# Reading a minibinder's interface with a HicB-like protein

Our starting design is a 93-residue minibinder that lays one strand alongside a strand of its target and rests a helix against a neighbouring target helix. The target is a HicB-like antitoxin domain-containing protein from Candidatus Kuenenbacteria, possibly just one domain of it.

Target sequence: MPYNFTKQIRVIIEKDEDGIYIASVPSLSGCHTQAKTYEKVVERIQQAAGLYLEVMRDKDQLKHLLAKREPSFLAVEDLAIRI

Starting design: MKLLRKRFNKKLEELKGSDFETFRLIAEGEDEKLTLDLIEAEGKVRAAVFRDKDGDELFAFEDDEDLNADETISIFKKYAKKNGATVVKIEVN

Co-folded model of the target and the binder:
């Protein structure tokens, strides 16, 4: 039975020196967007990633793409550095 | 990061003097105009930017190993359709 299901996609959101939020998707290299607010950049990156994955699914490339980019556990940490 | 906001023009400067092609697709609807600008070289999409009617960058793709030009155009057409717009013009350089 074919079905569409929700995929968890890791997104990295950064704020640049001009206050612009920039979002990127490590597992979908090259996919990024920007916005003036955090909420808008989240909305936009969900749209971009969703359309990216939808197109790959329509061309039967989604399973290959996700298998090649299946994430393992990782961490993002802020470390204190003495200077 | 300023580098992400202007990467299309930076990519054009990097490719100056080499073989590349640029494409522009324009989609229009009742109150919507969307553009895709895309650079292709050696069969690969080097950069693609979707813009709204005010020229603001909505989405960008750069040097993606899994995304070709046809797929990028398909993403643009799907986005345009969701916003009530259809492609009305294609320009090639």
């Amino acid at each position: 039975m074919p079905y569409n299901f929700t995929k968890q996609i890791r997104v990295i959101i950064e704020k640049d020196e001009d206050g612009i939020y920039i979002a990127s998707v490590p597992s979908l290299s090259g996919c990024h967007t920007q916005a003036k607010t955090y909420e808008k950049v989240v909305e936009r990156i969900q749209q971009a990633a969703g359309l990216y994955l939808e197109v790959m699914r329509d061309k039967d490339q989604l399973k290959h793409l996700l298998a090649k980019r299946e994430p393992s556990f990782l961490a993002v940490e802020d470390l204190a550095i003495r200077i | 990061m300023k580098l992400l906001r202007k990467r299309f023009n930076k990519k054009l400067e990097e490719l100056k003097g080499s073989d590349f092609e640029t494409f522009r697709l324009i989609a229009e609807g009742e109150d919507e105009k969307l553009t895709l600008d895309l650079i292709e070289a050696e069969g690969k999409v080097r950069a693609a930017v979707f813009r709204d009617k005010d020229g603001d960058e909505l989405f960008a793709f750069e040097d993606d190993e899994d995304l070709n030009a046809d797929e990028t155009i398909s993403i643009f057409k799907k986005y345009a359709k969701k916003n009530g717009a259809t492609v009305v013009k294609i320009e090639v350089n």

The binder's fourth strand, through Leu58, Ala60 and Glu62, makes backbone hydrogen bonds to target Thr33, His32 and Gly30. Binder Phe59, Phe61, Leu67 and Ile75 cover a hydrophobic patch formed by target Ala48, Leu51, Tyr52 and Val55, with salt bridges around the edges.

All the structures and binding effects that follow come from computation, not from measurement. We compare each variant with the best so far, the working design, and mutations are always in the binder.

## 1. Glu62→Gln

Glu62→Gln is predicted to improve binding. This fourth-strand position keeps its backbone hydrogen bond with target Gly30 while shedding a negative charge. Elsewhere, binder Leu3 meets target Ile22, and binder Asp56 gains a salt bridge to target Arg44. The unchanged local contact does not explain the gain, but Gln62 enters the working design.

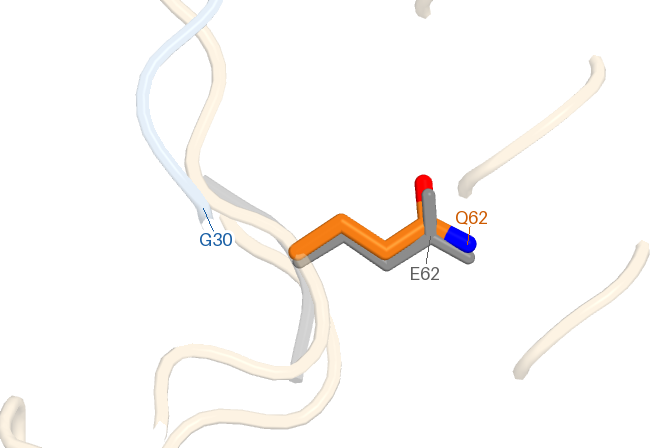
Glu62→Gln beside target Gly30, with the old side chain in gray, the new one in orange and the target in blue. Here and below, any dashes link polar atoms that lie close in one sampled model; the discussion ignores those that don't recur across predictions.

## 2. Asp64→Gln + Ile75→Ser

The pair Asp64→Gln + Ile75→Ser is inferior by the score. In the working design, loop residue Asp64 hydrogen-bonds to target Gly30 and Tyr52, while Ile75, on the second helix, nestles against target Leu51, Tyr52 and Val55. The variant cannot be placed reliably. A small, polar serine plausibly covers that patch poorly, though we cannot separate the two mutations.

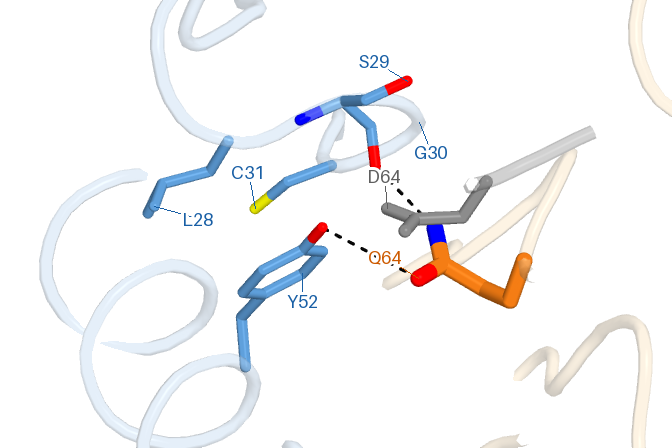
Asp64→Gln with target Ser29, Gly30 and Tyr52.

## 3. Glu57→Pro

With Glu57→Pro, predicted binding is about the same. Either residue, in the loop just before the fourth strand, only grazes target Gln34 and Arg44. The neighbouring Asp56 loses its salt bridge while binder Leu4 gains contact with target Thr33, so small changes may cancel. We keep Glu57.

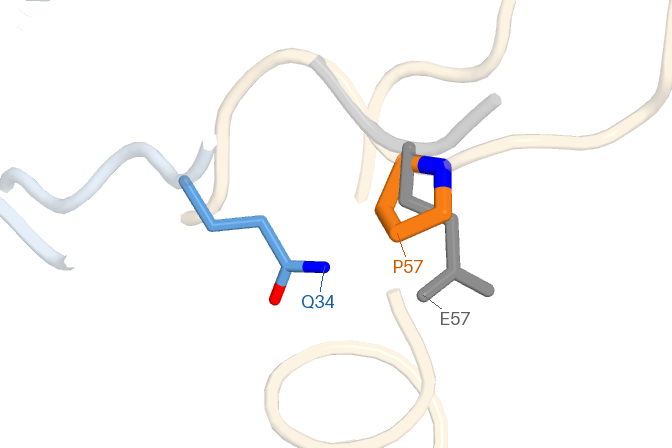
Glu57→Pro beside target Gln34.

## 4. Asp66→Tyr

Asp66→Tyr is predicted to impair binding. This loop aspartate lies against target Leu65 and forms a salt bridge with target Lys68. Tyrosine touches both, adds target Met56 and hydrogen-bonds to the lysine, but it cannot pair charges. Its extra packing apparently fails to repay the losses, which include binder Asp56's salt bridge.

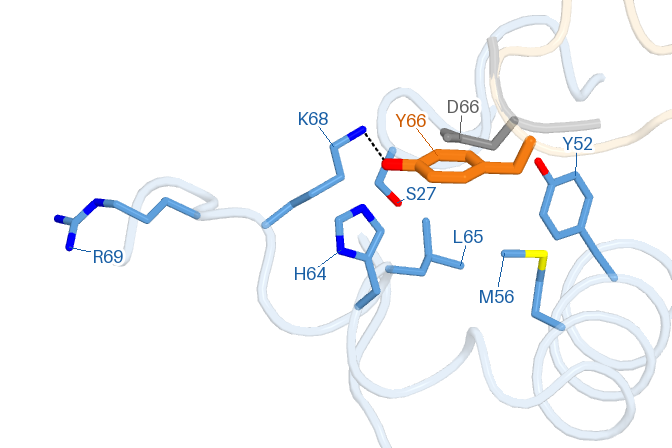
Asp66→Tyr among target Met56, Leu65, Lys68 and Arg69.

## 5. Met1→Ser + Asp66→Leu

Combining Met1→Ser + Asp66→Leu gives an inferior variant by the score. At the binder's tip, methionine touches target Gln34, whereas serine finds no lasting partner. Leu66 leaves target Leu65 and Lys68 for Ser29 and Tyr52, with a backbone hydrogen bond to target Lys59. The missing salt bridge is again a suspect, although either mutation could contribute.

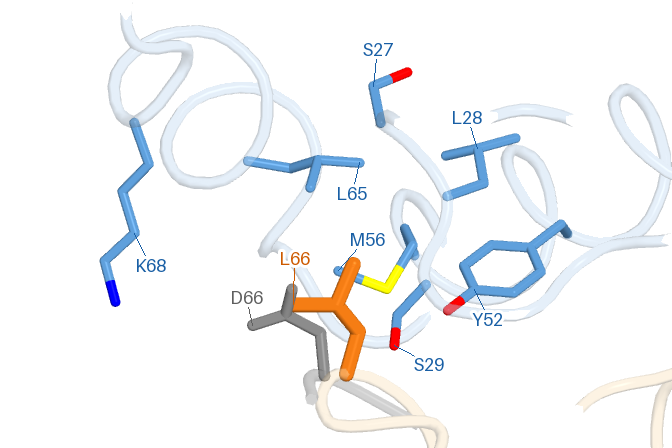
Asp66→Leu with target Ser29, Tyr52, Leu65 and Lys68.

## 6. Glu65→Lys

Glu65→Lys leaves the score essentially level. Both side chains merely brush target Ser29, which may be why this loop position tolerates a full charge reversal. The working design retains Glu65.

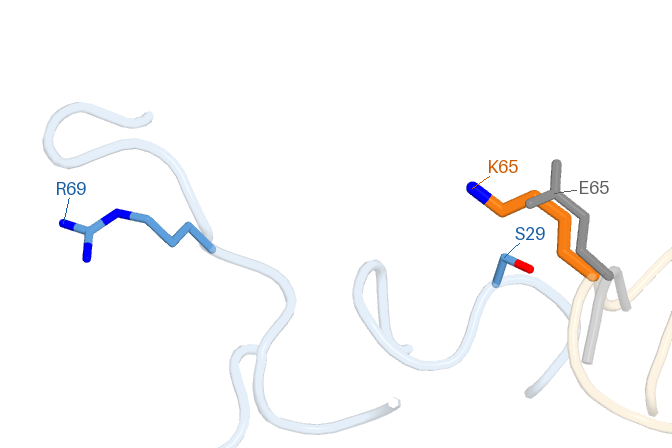
Glu65→Lys near target Ser29 and Arg69.

## 7. Asp66→Glu + Lys78→Ile

Together, Asp66→Glu + Lys78→Ile are predicted to impair binding. Glu66 keeps the negative charge but holds no steady contact with the target. On the second helix, Ile78 still touches target Glu54 and Val55 and adds Leu51, but gives up lysine's salt bridge to target Asp58. The whole binder also shifts, and its Arg5 pairs with target Asp16 and Asp18. Both mutated sites lose a salt bridge, so we cannot blame just one.

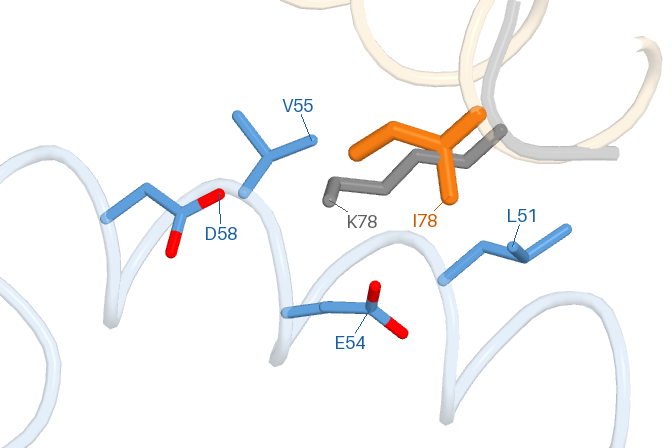
Lys78→Ile facing target Leu51, Glu54, Val55 and Asp58.

## 8. Asp66→Pro

Asp66→Pro is far inferior by the score, and no dependable bound arrangement emerges. Proline removes the charge that pairs with target Lys68 and also restricts the backbone. A distorted loop could explain why the penalty exceeds that of tyrosine.

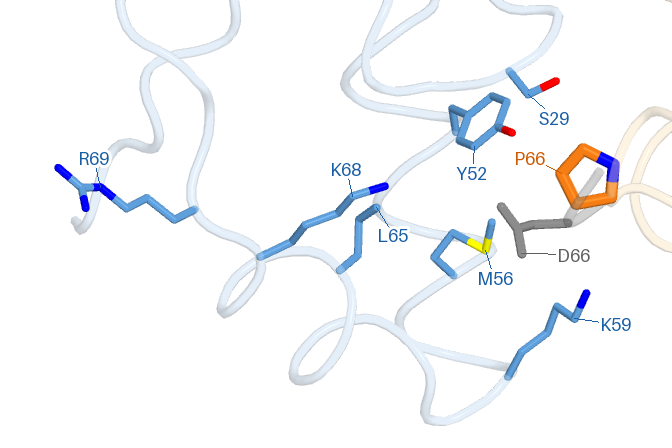
Asp66→Pro with target Leu65, Lys68 and Arg69.

## 9. Asp63→Tyr

Asp63→Tyr is predicted to impair binding severely. The original loop residue scarcely reaches target Ser29, and the variant's placement is uncertain, so contacts offer no explanation. Perhaps aspartate supports the loop's shape in a way that a bulky ring cannot.

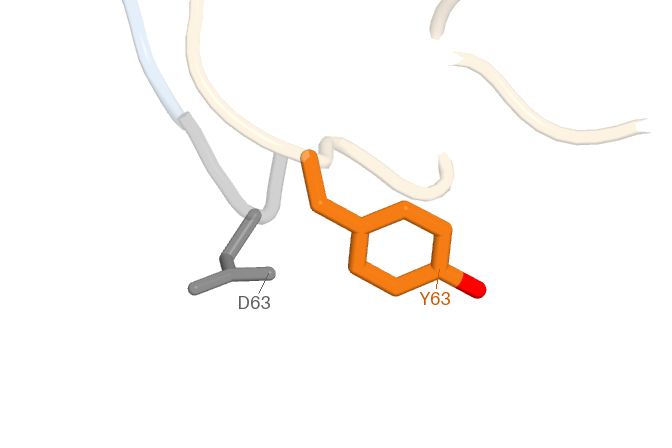
Asp63→Tyr, with no target residue close enough to be drawn.

## 10. Asp56→Ala + Ile75→Met

For Asp56→Ala + Ile75→Met, the score is far inferior, and the modelled complex is unreliable. Alanine cannot form the loop's salt bridge to target Arg44, and methionine puts a longer, more flexible chain where isoleucine fits the hydrophobic patch. Variant 3 loses the same bridge at little cost, which casts suspicion on Met75 without isolating it.

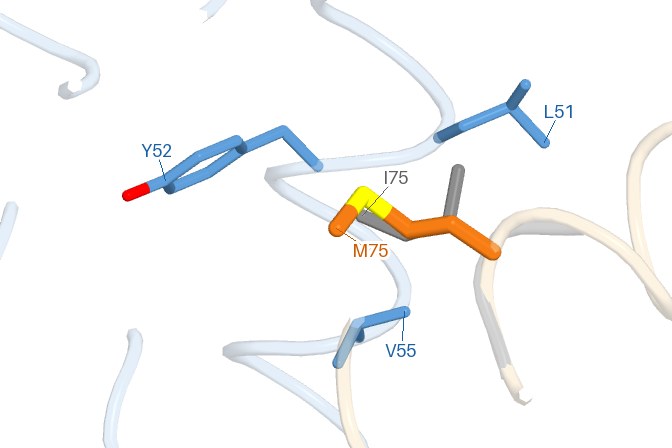
Ile75→Met against target Leu51, Tyr52 and Val55.

## 11. Glu65→Gln + Tyr79→Trp

Glu65→Gln + Tyr79→Trp makes little difference to predicted binding. Gln65 has no persistent target contact, and tryptophan on the second helix rests on target Leu51 just as tyrosine does. Binder Lys82 gains a salt bridge to target Glu54 without evident net benefit. Neither mutation is carried forward.

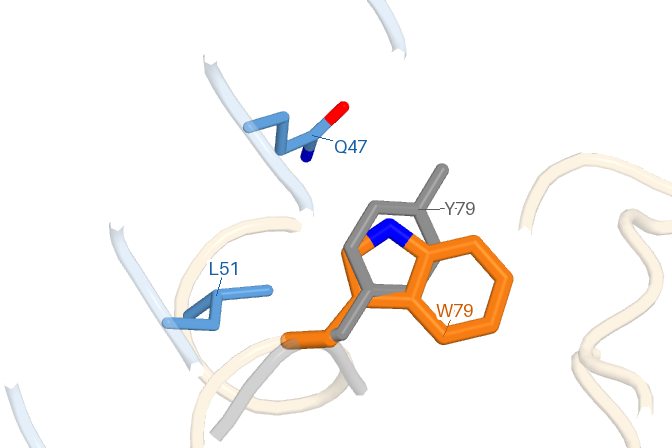
Tyr79→Trp beside target Gln47 and Leu51.

## 12. Glu65→Phe + Leu67→Phe

The double mutation Glu65→Phe + Leu67→Phe is predicted to impair binding greatly. Of the two original loop residues, Glu65 hardly meets the target, while Leu67 leans on target Tyr52. With no trustworthy structure for the variant, this comparison alone cannot tell us which ring is responsible.

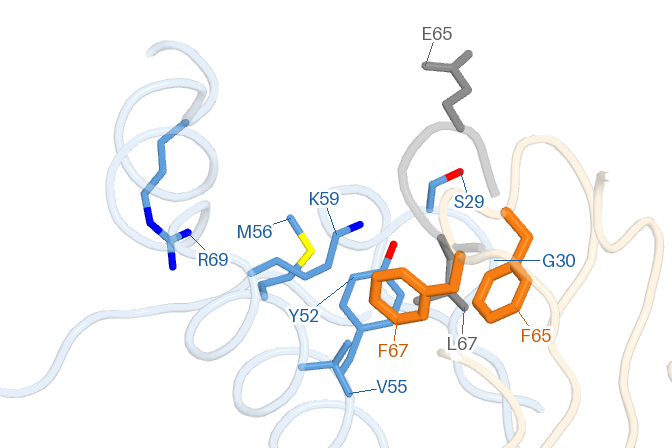
Glu65→Phe + Leu67→Phe with target Ser29, Tyr52, Met56 and Arg69.

## 13. Leu67→Phe

Leu67→Phe on its own is far inferior by the score, again without a convincing placement on the target. This mutation is therefore enough to produce a large loss. The likely reading is that the space beside target Tyr52 accommodates leucine but not a larger, rigid ring.

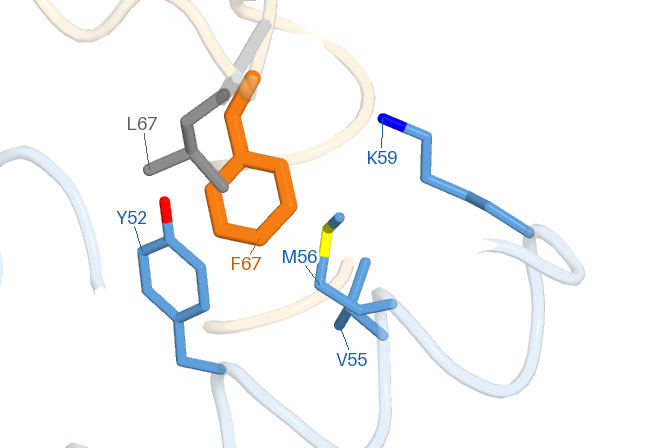
Leu67→Phe among target Tyr52, Val55, Met56 and Lys59.

## 14. Tyr79→Leu

Tyr79→Leu is superior by the score. Leucine keeps the contact with target Leu51 and adds Gln47. Binder Phe59 now also reaches target Leu51, and binder Lys82 pairs with target Glu54. That salt bridge also appears in the tryptophan variant, which scores no better than its parent, so a snugger fit of the smaller side chain seems the likelier cause. Leu79 joins Gln62 in the working design.

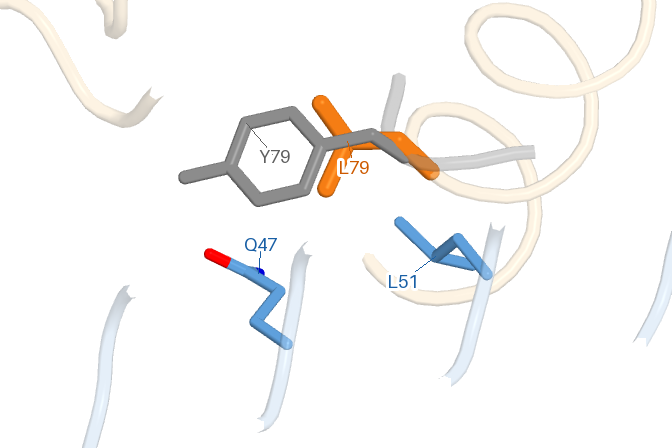
Tyr79→Leu beside target Gln47 and Leu51.

## 15. Leu4→Phe + Asp64→Ser

Leu4→Phe + Asp64→Ser is predicted to improve binding. On the first helix, phenylalanine keeps leucine's contacts with target Thr33 and Gln34 and extends to His32. Ser64 trades aspartate's hydrogen bonds to target Gly30 and Tyr52 for one to the backbone of target Ser29. Binder Met1 and Glu57 also engage target Gln34, the latter by a hydrogen bond. Broader coverage of the target strand may help, but neither mutation is tested alone, and we carry both forward.

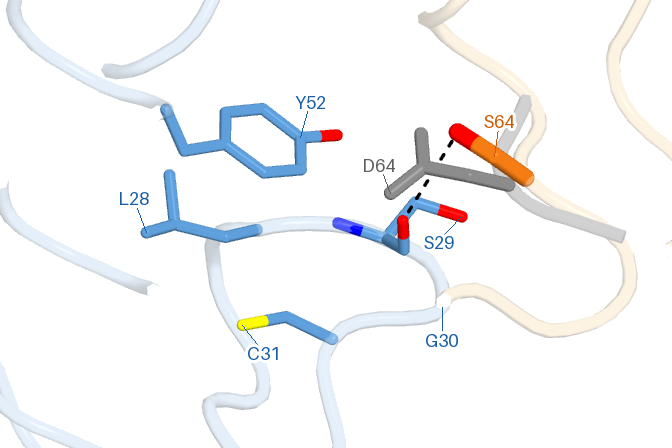
Asp64→Ser with target Ser29, Gly30 and Tyr52.

## 16. Glu57→Ser

Glu57→Ser is inferior by the score. Serine appears too short to keep glutamate's hydrogen bond to target Gln34, and binder Leu3 also moves off that residue. Proline is tolerated here in variant 3, whose parent lacks the bond, suggesting that a position's value depends on the design around it. Glu57 stays.

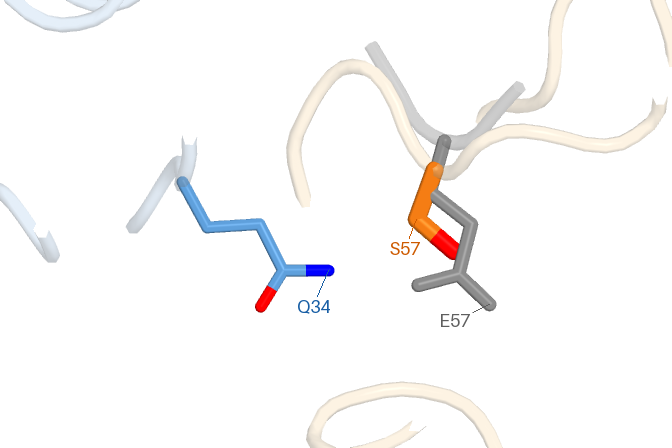
Glu57→Ser beside target Gln34.

## What this target wants from a binder

The best design overall is variant 15, carrying Leu4→Phe + Glu62→Gln + Asp64→Ser + Tyr79→Leu. It is far superior to the start by the score, and its interface is predicted with confidence.

Final design: MKLFRKRFNKKLEELKGSDFETFRLIAEGEDEKLTLDLIEAEGKVRAAVFRDKDGDELFAFQDSEDLNADETISIFKKLAKKNGATVVKIEVN

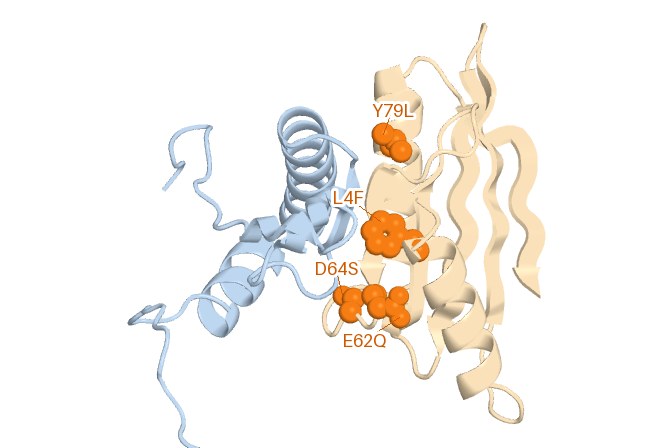
The final complex, with the target in pale blue, the binder in pale orange and the side chains that differ from the start as orange spheres.

The predictions favor a binder strand, residues 58 to 62, whose backbone pairs with the target between Gly30 and Thr33, with glutamine preferred over glutamate at 62. Beside it, binder Phe59 and Phe61 and the aliphatic Leu67, Ile75 and Leu79 cover the target helix around Leu51 and Tyr52. Binder Phe4 and Ser64 are favored as a pair, and in their company Glu57 has the reach to hydrogen-bond to target Gln34.

At the rim, the predictions favor complementary charges: binder Asp66 facing target Lys68 and Arg69, and binder Lys78 and Lys82 facing the acidic patch of target Glu54 and Asp58. They argue against replacing Asp66, especially with proline, and against tyrosine at binder position 63 or phenylalanine at 67. Replacing Ile75 or Lys78 also looks risky, though that evidence comes only from paired mutations.